User: What chemical problem does this site on the Leptospira methyltransferase type 11 domain-containing protein pose? I have its sequence and that of a 76-residue minibinder.

Target: MPRLSAQANLLKLLLEPYLDSIGYEKEVGTALDAGAGPGVLTSFLMKKNPNLKWMACDISEDMVQYCKLVYPKVDWKVSDVRALDYPDNHFDFIFNSMVLIHIKEPEKALKEFYRVLKPGGKILIHCPNDKSFTGPQVLLDMVAKHATIHPADRFVMEKVPGIMESLGFQLKHRTDFIASNDGNDDKPMVDYPKIHLGMMTGWSMMSFMGHPEGMQDLYSKLQSEYMSNRVKFTIKLETHLYQK

Starting binder: MTKKEIKEILKEAIDNYFSSDLLSENEKKGLKFLLKKVEKAPTNKNGEPILSEGGKYLLEYMGEKIEEAVEKAKKQ

Structure prediction before any mutation:
């Protein structure tokens, strides 16, 4: 299975039992998917709880135009999560997935989530923590290099709980999902929902689409190590539920 | 991939799968949107379309959706 489809399927598989455990289906009112990308998880969340009226935003005009055509039941807007074009105290629920590691000044986004949530409203933050990678040294070197050259903070999830507490959010629930190759990659990396391996490695490389010097060499070494030795590596996907 | 190659893939997907159940009606609208974006895009020196970051993401994503549909059709 190609990288982006594998990521979406894995996220749905991990999120569904978690959403059940926190009573997501009992949420009512209005919801925001903040930084919704191609709308796959937005559509999944809407299907899982039809009592929420979903709005969604992304900074990309092309993404929003696409999503208006593909997911017309969702109210789409071009908006930067660091300055959301919504009123104070507007949403009962916010979903923010795979966003904070890509933006500069993530604390501004967290402040905006507080502002636009109603009192008692909840936000579900779902994001990888690049500091949590385990695996061969070449992988850890790639992760470290990525963190130094990426314009955003790849380790932002280390800071999120402290920032959320200082804003006045209460942490209600937290879980970490471990994504792992488990060394059982019997097919090309694109075909298995359980094989997070190729997605995580390719995802780190896709973050460097500008092809910075040295990263391609590390990626090639990682592919060689994987093909020769089937080495195991893992990353945490952190899921935090906060309430205003 | 060159602009011409991408356009041919998208047009083939539209022509071959538009009347089928392999893509939803809304997914077909998304595919047509991408074809228009590629058609209007300028090209770099390698003949590849110059797209926004969101446009590049969508093209990769929809390309994967097309590959899934083709593989499903082969398994009939």
């Amino acid at each position: 299975m190609p990288r982006l489809s594998a990521q979406a399927n894995l996220l749905k598989l991990l999120l569904e039992p978690y959403l059940d455990s926190i009573g997501y289906e009992k949420e009512v009112g209005t919801a925001l998917d903040a930084g919704a990308g191609p709308g796959v998880l937005t559509s999944f969340l809407m299907k899982k709880n039809p009592n929420l009226k979903w709005m969604a935003c992304d900074i990309s005009e092309d993404m929003v135009q696409y999503c208006k055509l593909v997911y017309p039941k969702v109210d789409w807007k071009v908006s930067d999560v660091r300055a959301l074009d919504y009123p104070d105290n507007h949403f009962d629920f916010i979903f923010n997935s795979m966003v904070l590691i890509h933006i500069k000044e993530p604390e501004k986004a967290l402040k905006e989530f507080y502002r636009v949530l109603k009192p008692g409203g909840k936000i579900l933050i779902h994001c990888p923590n690049d500091k949590s990678f385990t695996g061969p040294q070449v992988l850890l070197d790639m992760v470290a290099k990525h963190a130094t050259i990426h314009p955003a903070d790849r380790f932002v999830m280390e800071k999120v709980p402290g920032i959320m507490e200082s804003l006045g959010f209460q942490l209600k629930h937290r879980t970490d999902f471990i994504a792992s190759n488990d060394g059982n990659d019997d097919k090309p990396m694109v075909d298995y929902p359980k094989i997070h391996l190729g997605m995580m490695t390719g995802w780190s490389m896709m973050s460097f689409m500008g092809h910075p010097e040295g990263m391609q060499d590390l990626y090639s070494k990682l592919q060689s190590e994987y093909m020769s030795n089937r080495v195991k590596f893992t990353i945490k996907l952190e899921t935090h539920l906060y309430q205003k | 991939m060159t602009k011409k190659e991408i356009k041919e893939i998208l047009k083939e997907a539209i022509d071959n799968y538009f009347s089928s159940d392999l893509l939803s009606e809304n997914e077909k609208k998304g595919l047509k949107f991408l074809l228009k974006k590629v058609e209007k895009a300028p090209t770099n020196k390698n003949g590849e379309p110059i797209l926004s970051e969101g446009g590049k993401y969508l093209l990769e994503y929809m390309g994967e959706k097309i590959e899934e549909a083709v593989e499903k059709a082969k398994k009939q």

Advisor: The site mixes oily and polar groups, so a binder has to cover one kind without stranding the other. Target Leu4, Pro38, Val40, Met63, Tyr66, Leu69 and Val70 offer hydrophobic surface, interspersed with Arg3, Ser5, Asp62 and Gln65. The binder meets them mainly with its second and third helices. All structures and binding outcomes here are computed, not measured.

User: Binder Asn26 hydrogen-bonds to the target's Val70 backbone, Phe33 lies against Gln65, Tyr66 and Leu69, and Glu60 forms a salt bridge with Arg3. Is N26H, F33K and E60K together an upgrade?

Advisor: No, a large predicted downgrade from our baseline, the best design so far. The binder shifts: His26 grazes target Leu69, Lys33 touches only Gln65, and Lys60 has no stable partner. Lost aromatic packing and a positive charge near Arg3 could both contribute.

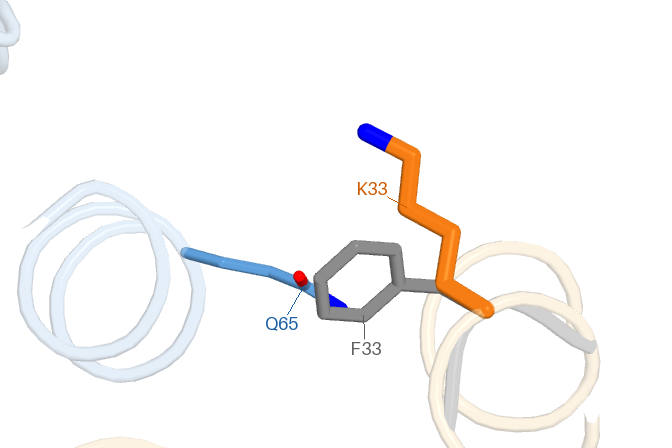
F33K near target Gln65, with the old binder laid onto the new pose, the old side chain gray, the new one orange and target residues blue. Only one of the repeated predictions is pictured each time, with dashes for its possible hydrogen bonds; the text goes by what most predictions agree on, which may be fewer bonds.

User: Besides pairing with target Arg3, Glu60 touches Leu4. Does E60Q alone outperform the baseline?

Advisor: Predicted performance is on par. Gln60 keeps the Leu4 contact, while the salt bridge goes, as does binder Glu64's hydrogen bond to the target's Ser5 side chain. The charge at 60 appears dispensable.

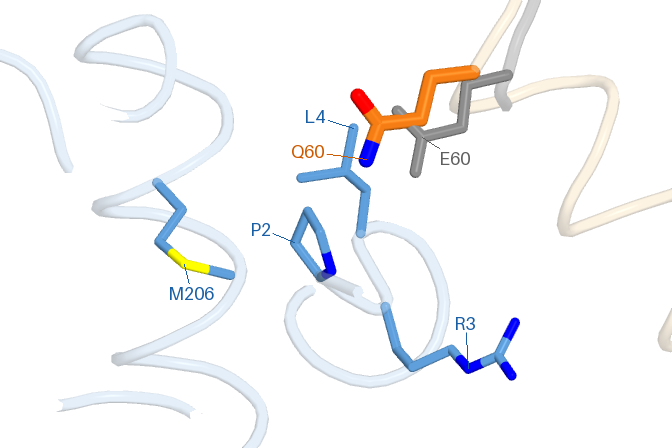
E60Q with target Pro2, Arg3, Leu4 and Met206.

User: Tell me if F33R, replacing the ring against target Gln65, Tyr66 and Leu69, compromises binding.

Advisor: Yes, predicted binding is severely compromised. No reliable pose emerges, so new contacts cannot be described. A flexible, charged side chain is probably a poor cover for that largely hydrophobic patch.

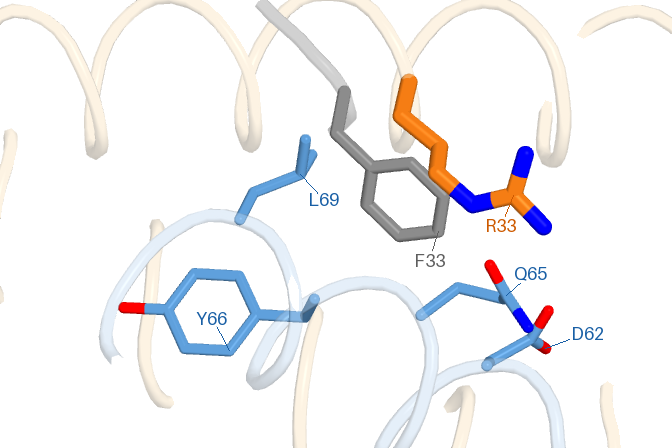
F33R with target Asp62, Gln65, Tyr66 and Leu69.

User: Consider F33V, at that same ring. Does it raise, lower or preserve binding?

Advisor: It lowers predicted binding sharply. Val33 reaches only target Leu69, and binder Met62 loses its contact with Tyr66. Being hydrophobic seems insufficient without the ring's breadth and reach.

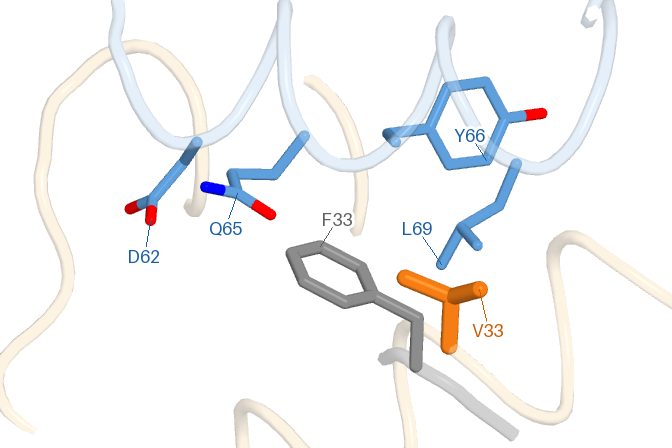
F33V with target Asp62, Gln65, Tyr66 and Leu69.

User: Binder Glu64 touches target Pro2 and Leu4, and hydrogen-bonds to the backbone of Arg3, Leu4 and Ser5 and to the Ser5 side chain. Is E64L an upgrade?

Advisor: No, a predicted downgrade. Leu64 rests against target Met1, Pro2 and Leu4 but cannot form those hydrogen bonds. The carboxylate likely caps exposed backbone NH groups at the start of the target helix, a job that hydrocarbon cannot do.

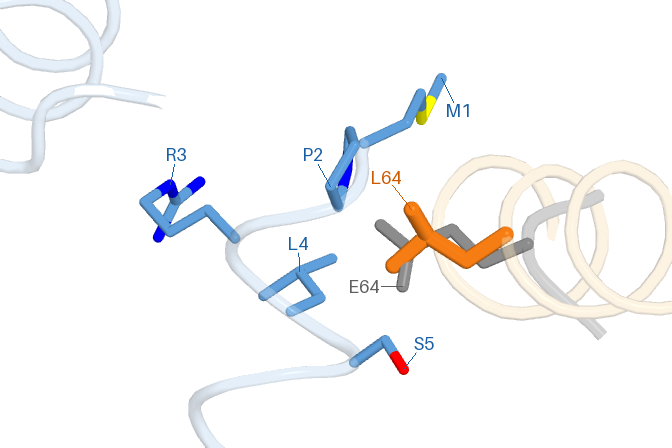
E64L with target Met1, Pro2, Arg3, Leu4 and Ser5.

User: Does E60F, replacing the glutamate beside target Arg3 and Leu4, outperform the baseline?

Advisor: It is predicted to underperform. Phe60 contacts target Arg3, Leu4 and Met206, while the salt bridge and Glu64's bond to the Ser5 side chain disappear. E60Q tolerates both losses, so the ring's bulk or lack of polarity is the likelier problem.

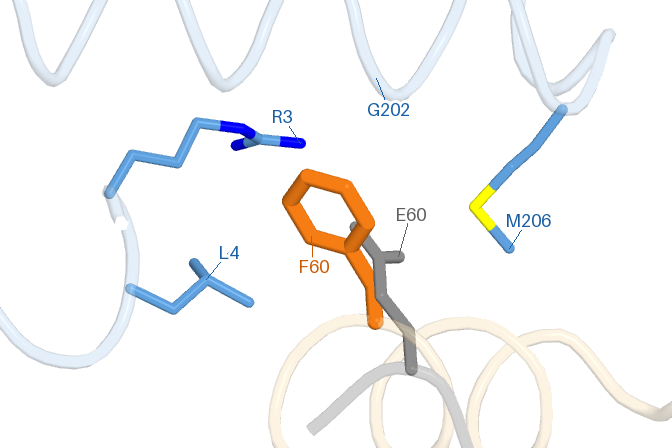
E60F with target Arg3, Leu4, Gly202 and Met206.

User: Binder Tyr61 sits against target Leu4 and Val40. Tell me if Y61L compromises binding.

Advisor: It doesn't; predicted binding strengthens, and this mutant becomes the baseline. Leu61 keeps Leu4 and gives up Val40, while binder Lys37 gains a hydrogen bond to target Gln65. A smaller side chain may let the helix settle more comfortably.

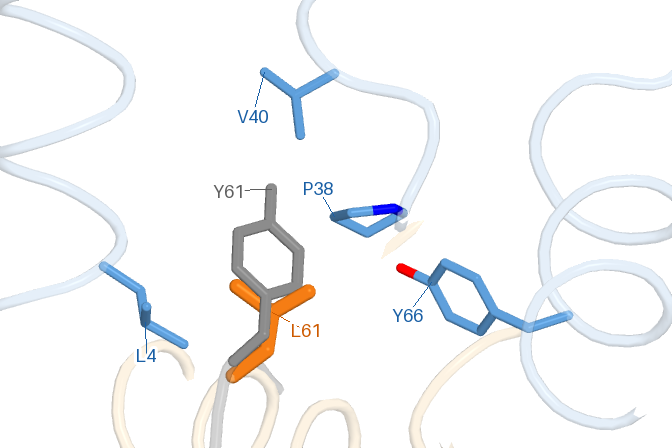
Y61L with target Leu4, Pro38, Val40 and Tyr66.

User: In this baseline, Asn26 touches target Val70, Leu58 touches Met63 and Tyr66, and Glu60 pairs with Arg3. Consider N26Y, L58A and E60Q. Which way does binding go?

Advisor: Far lower, by prediction. Tyr26 reaches target Val70 and Pro72, and Gln60 keeps Leu4, but Ala58 loses Met63. Shortening the leucine may leave a gap, though this mutant cannot separate the changes.

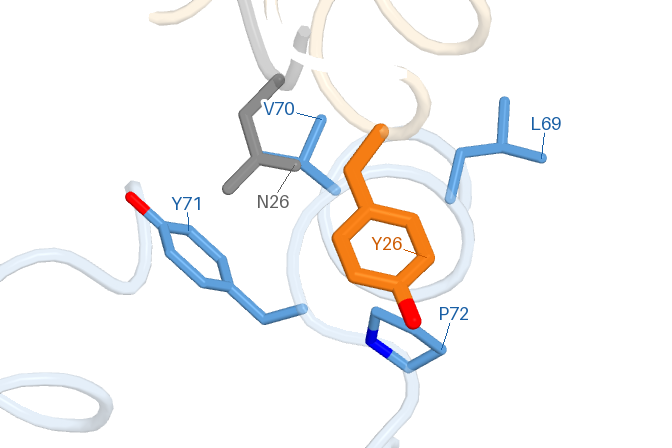
N26Y with target Leu69, Val70, Tyr71 and Pro72.

User: Binder Lys4 has no lasting target contact. Is K4E an upgrade when combined with L58A and E60Q, at the same Met63, Tyr66 and Arg3 contacts?

Advisor: No, a predicted downgrade. Glu4 also lacks a partner, Gln60 touches target Leu4, and Ala58 again keeps only Tyr66. Since E60Q alone is neutral in the starting design, L58A is a suspect, without being isolated.

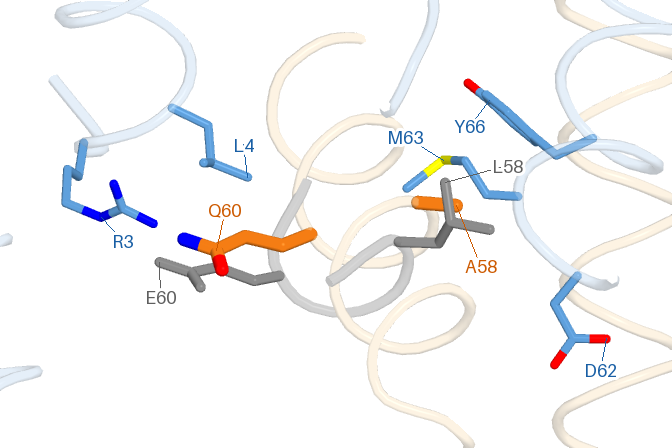
L58A and E60Q with target Arg3, Leu4, Asp62, Met63 and Tyr66.

User: Binder Glu67 only brushes target Pro2. Does E67Y outperform the baseline?

Advisor: The two are predicted to be on par, so the baseline stays. Tyr67 settles against Pro2, but that contact is probably too peripheral to matter.

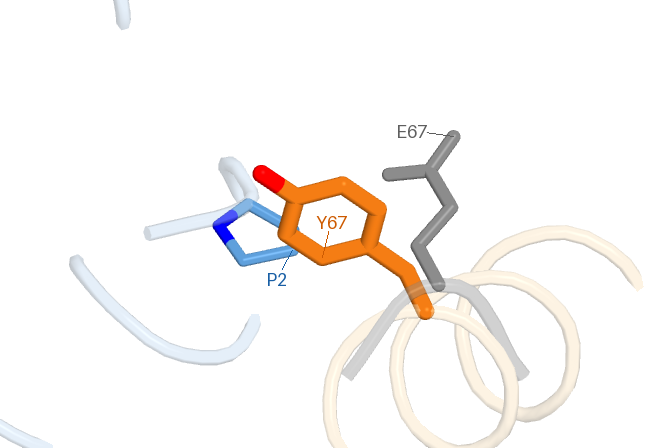
E67Y with target Pro2.

User: Leu58 covers target Met63 and Tyr66, Glu60 meets Arg3 and Leu4, and Leu61 touches Leu4. Tell me if L58F, E60A and L61I compromise binding.

Advisor: Yes, predicted binding weakens. The pose moves, leaving Phe58 and Ala60 without stable contacts and Ile61 just skimming target Ser5. Binder Glu64 also loses its bond to the Arg3 backbone. The new shapes may fit poorly together, but no single change can be blamed.

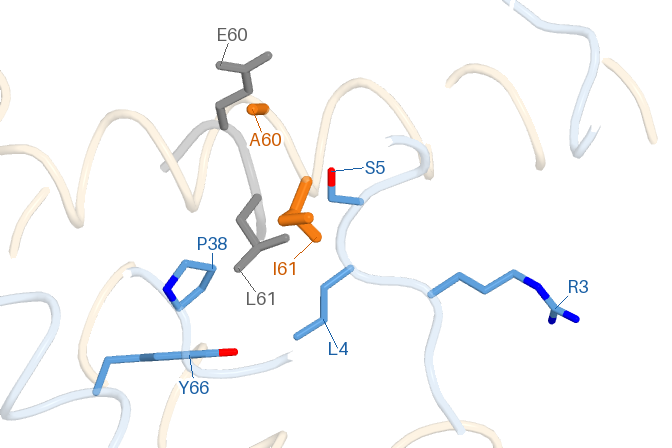
L61I and E60A with target Arg3, Leu4, Ser5, Pro38 and Tyr66.

User: Consider F33Q, where the ring spans target Gln65, Tyr66 and Leu69. Does it raise, lower or preserve binding?

Advisor: It lowers predicted binding greatly. Gln33 hydrogen-bonds to target Gln65 and touches Leu69, but misses Tyr66. As with valine, the missing aromatic contact is a plausible cause, and the new bond does not compensate.

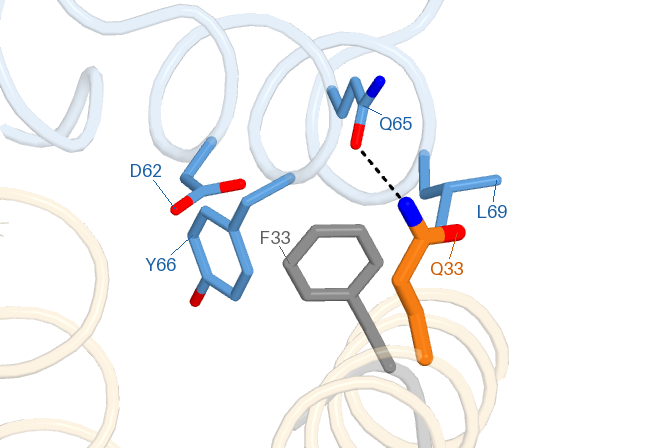
F33Q with target Asp62, Gln65, Tyr66 and Leu69.

User: Binder Lys65 hydrogen-bonds to target Ser5, while Leu58 touches Met63 and Tyr66, and Leu61 touches Leu4. Is L58A, L61I and K65E an upgrade?

Advisor: No, a large predicted downgrade, with no dependable pose from which to read contacts. Altering both leucines while reversing a nearby charge may remove too much support at once.

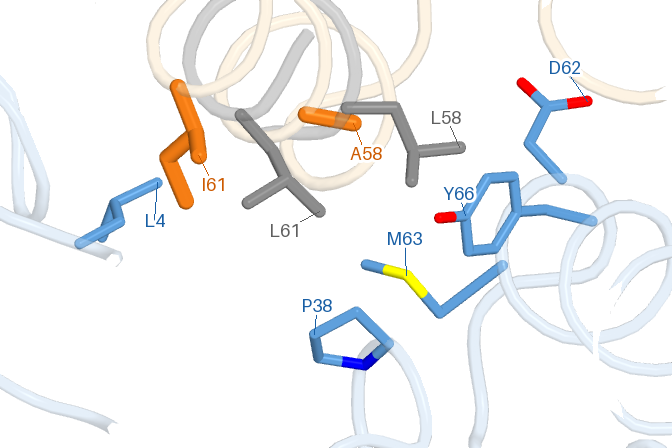
L61I and L58A, laid onto the earlier design's pose, with target Leu4, Pro38, Asp62, Met63 and Tyr66.

User: Asn26 rests on target Val70. Does N26Y by itself outperform the baseline?

Advisor: It underperforms in the prediction. Tyr26 covers target Val70 and Pro72, while binder Lys37 loses its bond to Gln65. These contacts don't clearly explain the drop.

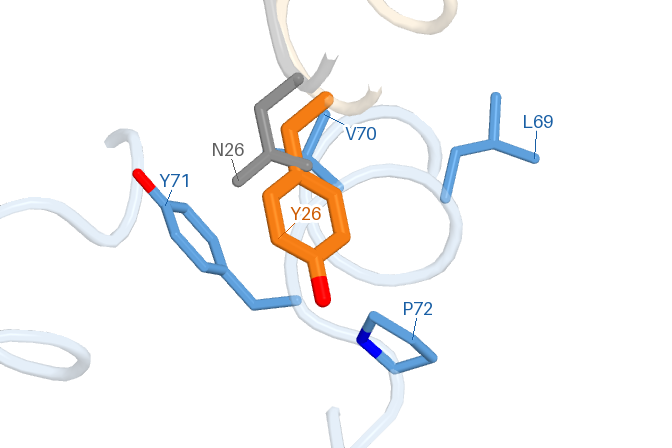
N26Y with target Leu69, Val70, Tyr71 and Pro72.

User: Binder Gly30 lightly touches target Tyr66 and Val70, Leu61 contacts Leu4, and Glu71 has no stable partner. Tell me if G30A, L61Y and E71K compromise binding.

Advisor: Yes, severely, according to the prediction. Ala30 presses on target Tyr66, Tyr61 regains Val40, and Lys71 stays unpaired. Restoring the tyrosine undoes an earlier gain, and the added methyl at 30 may crowd Tyr66, though their shares are unknown.

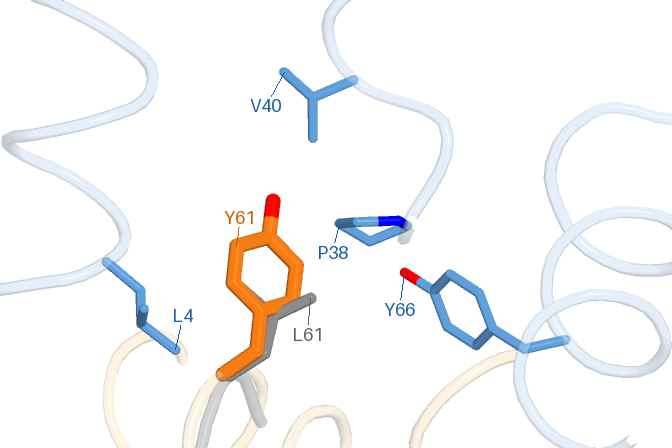
L61Y with target Leu4, Pro38, Val40 and Tyr66.

User: Asn26 touches target Val70, binder Leu31 makes no lasting target contact, and Gly55 grazes target Asp62. Consider N26Y, L31A and G55A. What happens to binding?

Advisor: Predicted binding rises, making this the baseline. Tyr26 covers target Val70 and Pro72, Ala55 meets Asp62, and Ala31 stays off the target. Binder Leu34 gains a contact with Tyr66, and Leu58 with Pro38. Since N26Y alone is unfavorable, the gain seems to need one or both alanines. Ala55 may steady its helix and Ala31 may let the helices repack, but neither is tested alone.

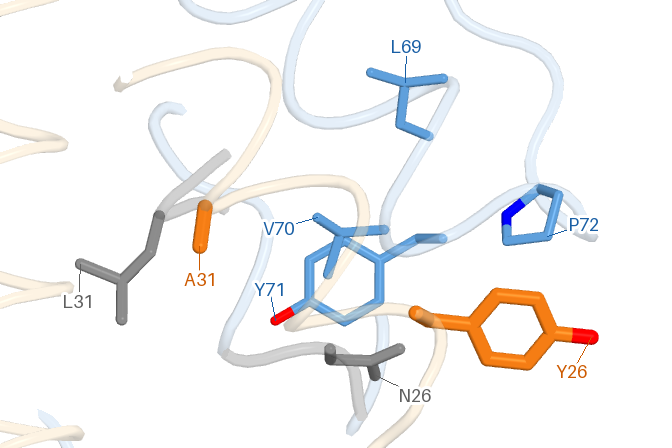
N26Y and L31A with target Leu69, Val70, Tyr71 and Pro72.

User: Which design is best overall?

Advisor: That one, carrying N26Y, L31A, G55A and Y61L. It is predicted to bind far better than the starting design, with a confidently modelled interface.

Final binder: MTKKEIKEILKEAIDNYFSSDLLSEYEKKGAKFLLKKVEKAPTNKNGEPILSEGAKYLLELMGEKIEEAVEKAKKQ

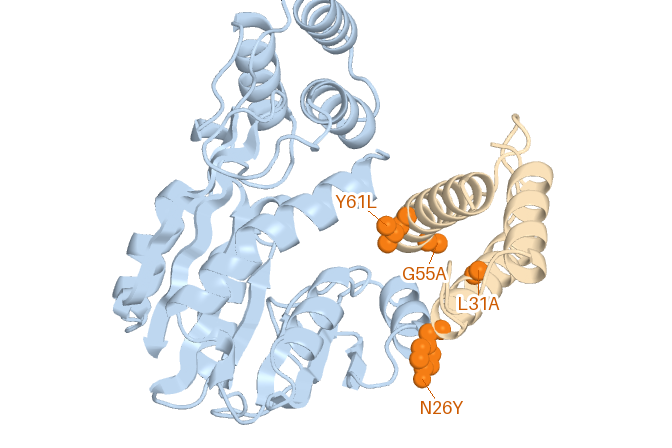
The whole final complex, with the target pale blue, the binder pale orange and side chains that differ from the start as orange spheres.

User: What does this target want from a binder?

Advisor: The predictions favor a broad aromatic ring at binder position 33, across target Gln65, Tyr66 and Leu69, and a glutamate at 64 to bond with the backbone of Arg3 through Ser5. Between them, they favor leucine over tyrosine at 61, against Leu4 and Pro38. Leucine at 58 also looks preferable, although it is only ever changed alongside other residues.

Binder Leu34, Tyr57 and Met62 complete the hydrophobic cover, while Lys37 and Ser52 pair with target Asp62, though none is tested directly. Position 60 accepts glutamate or glutamine, and tyrosine at 26 is favored only in combination with the alanines at 31 and 55.

The predictions argue against small, polar or charged replacements at 33, leucine at 64 and phenylalanine at 60. They also give no reason to add bulk just to touch more surface, since extra contacts at the rim do not by themselves improve predicted binding.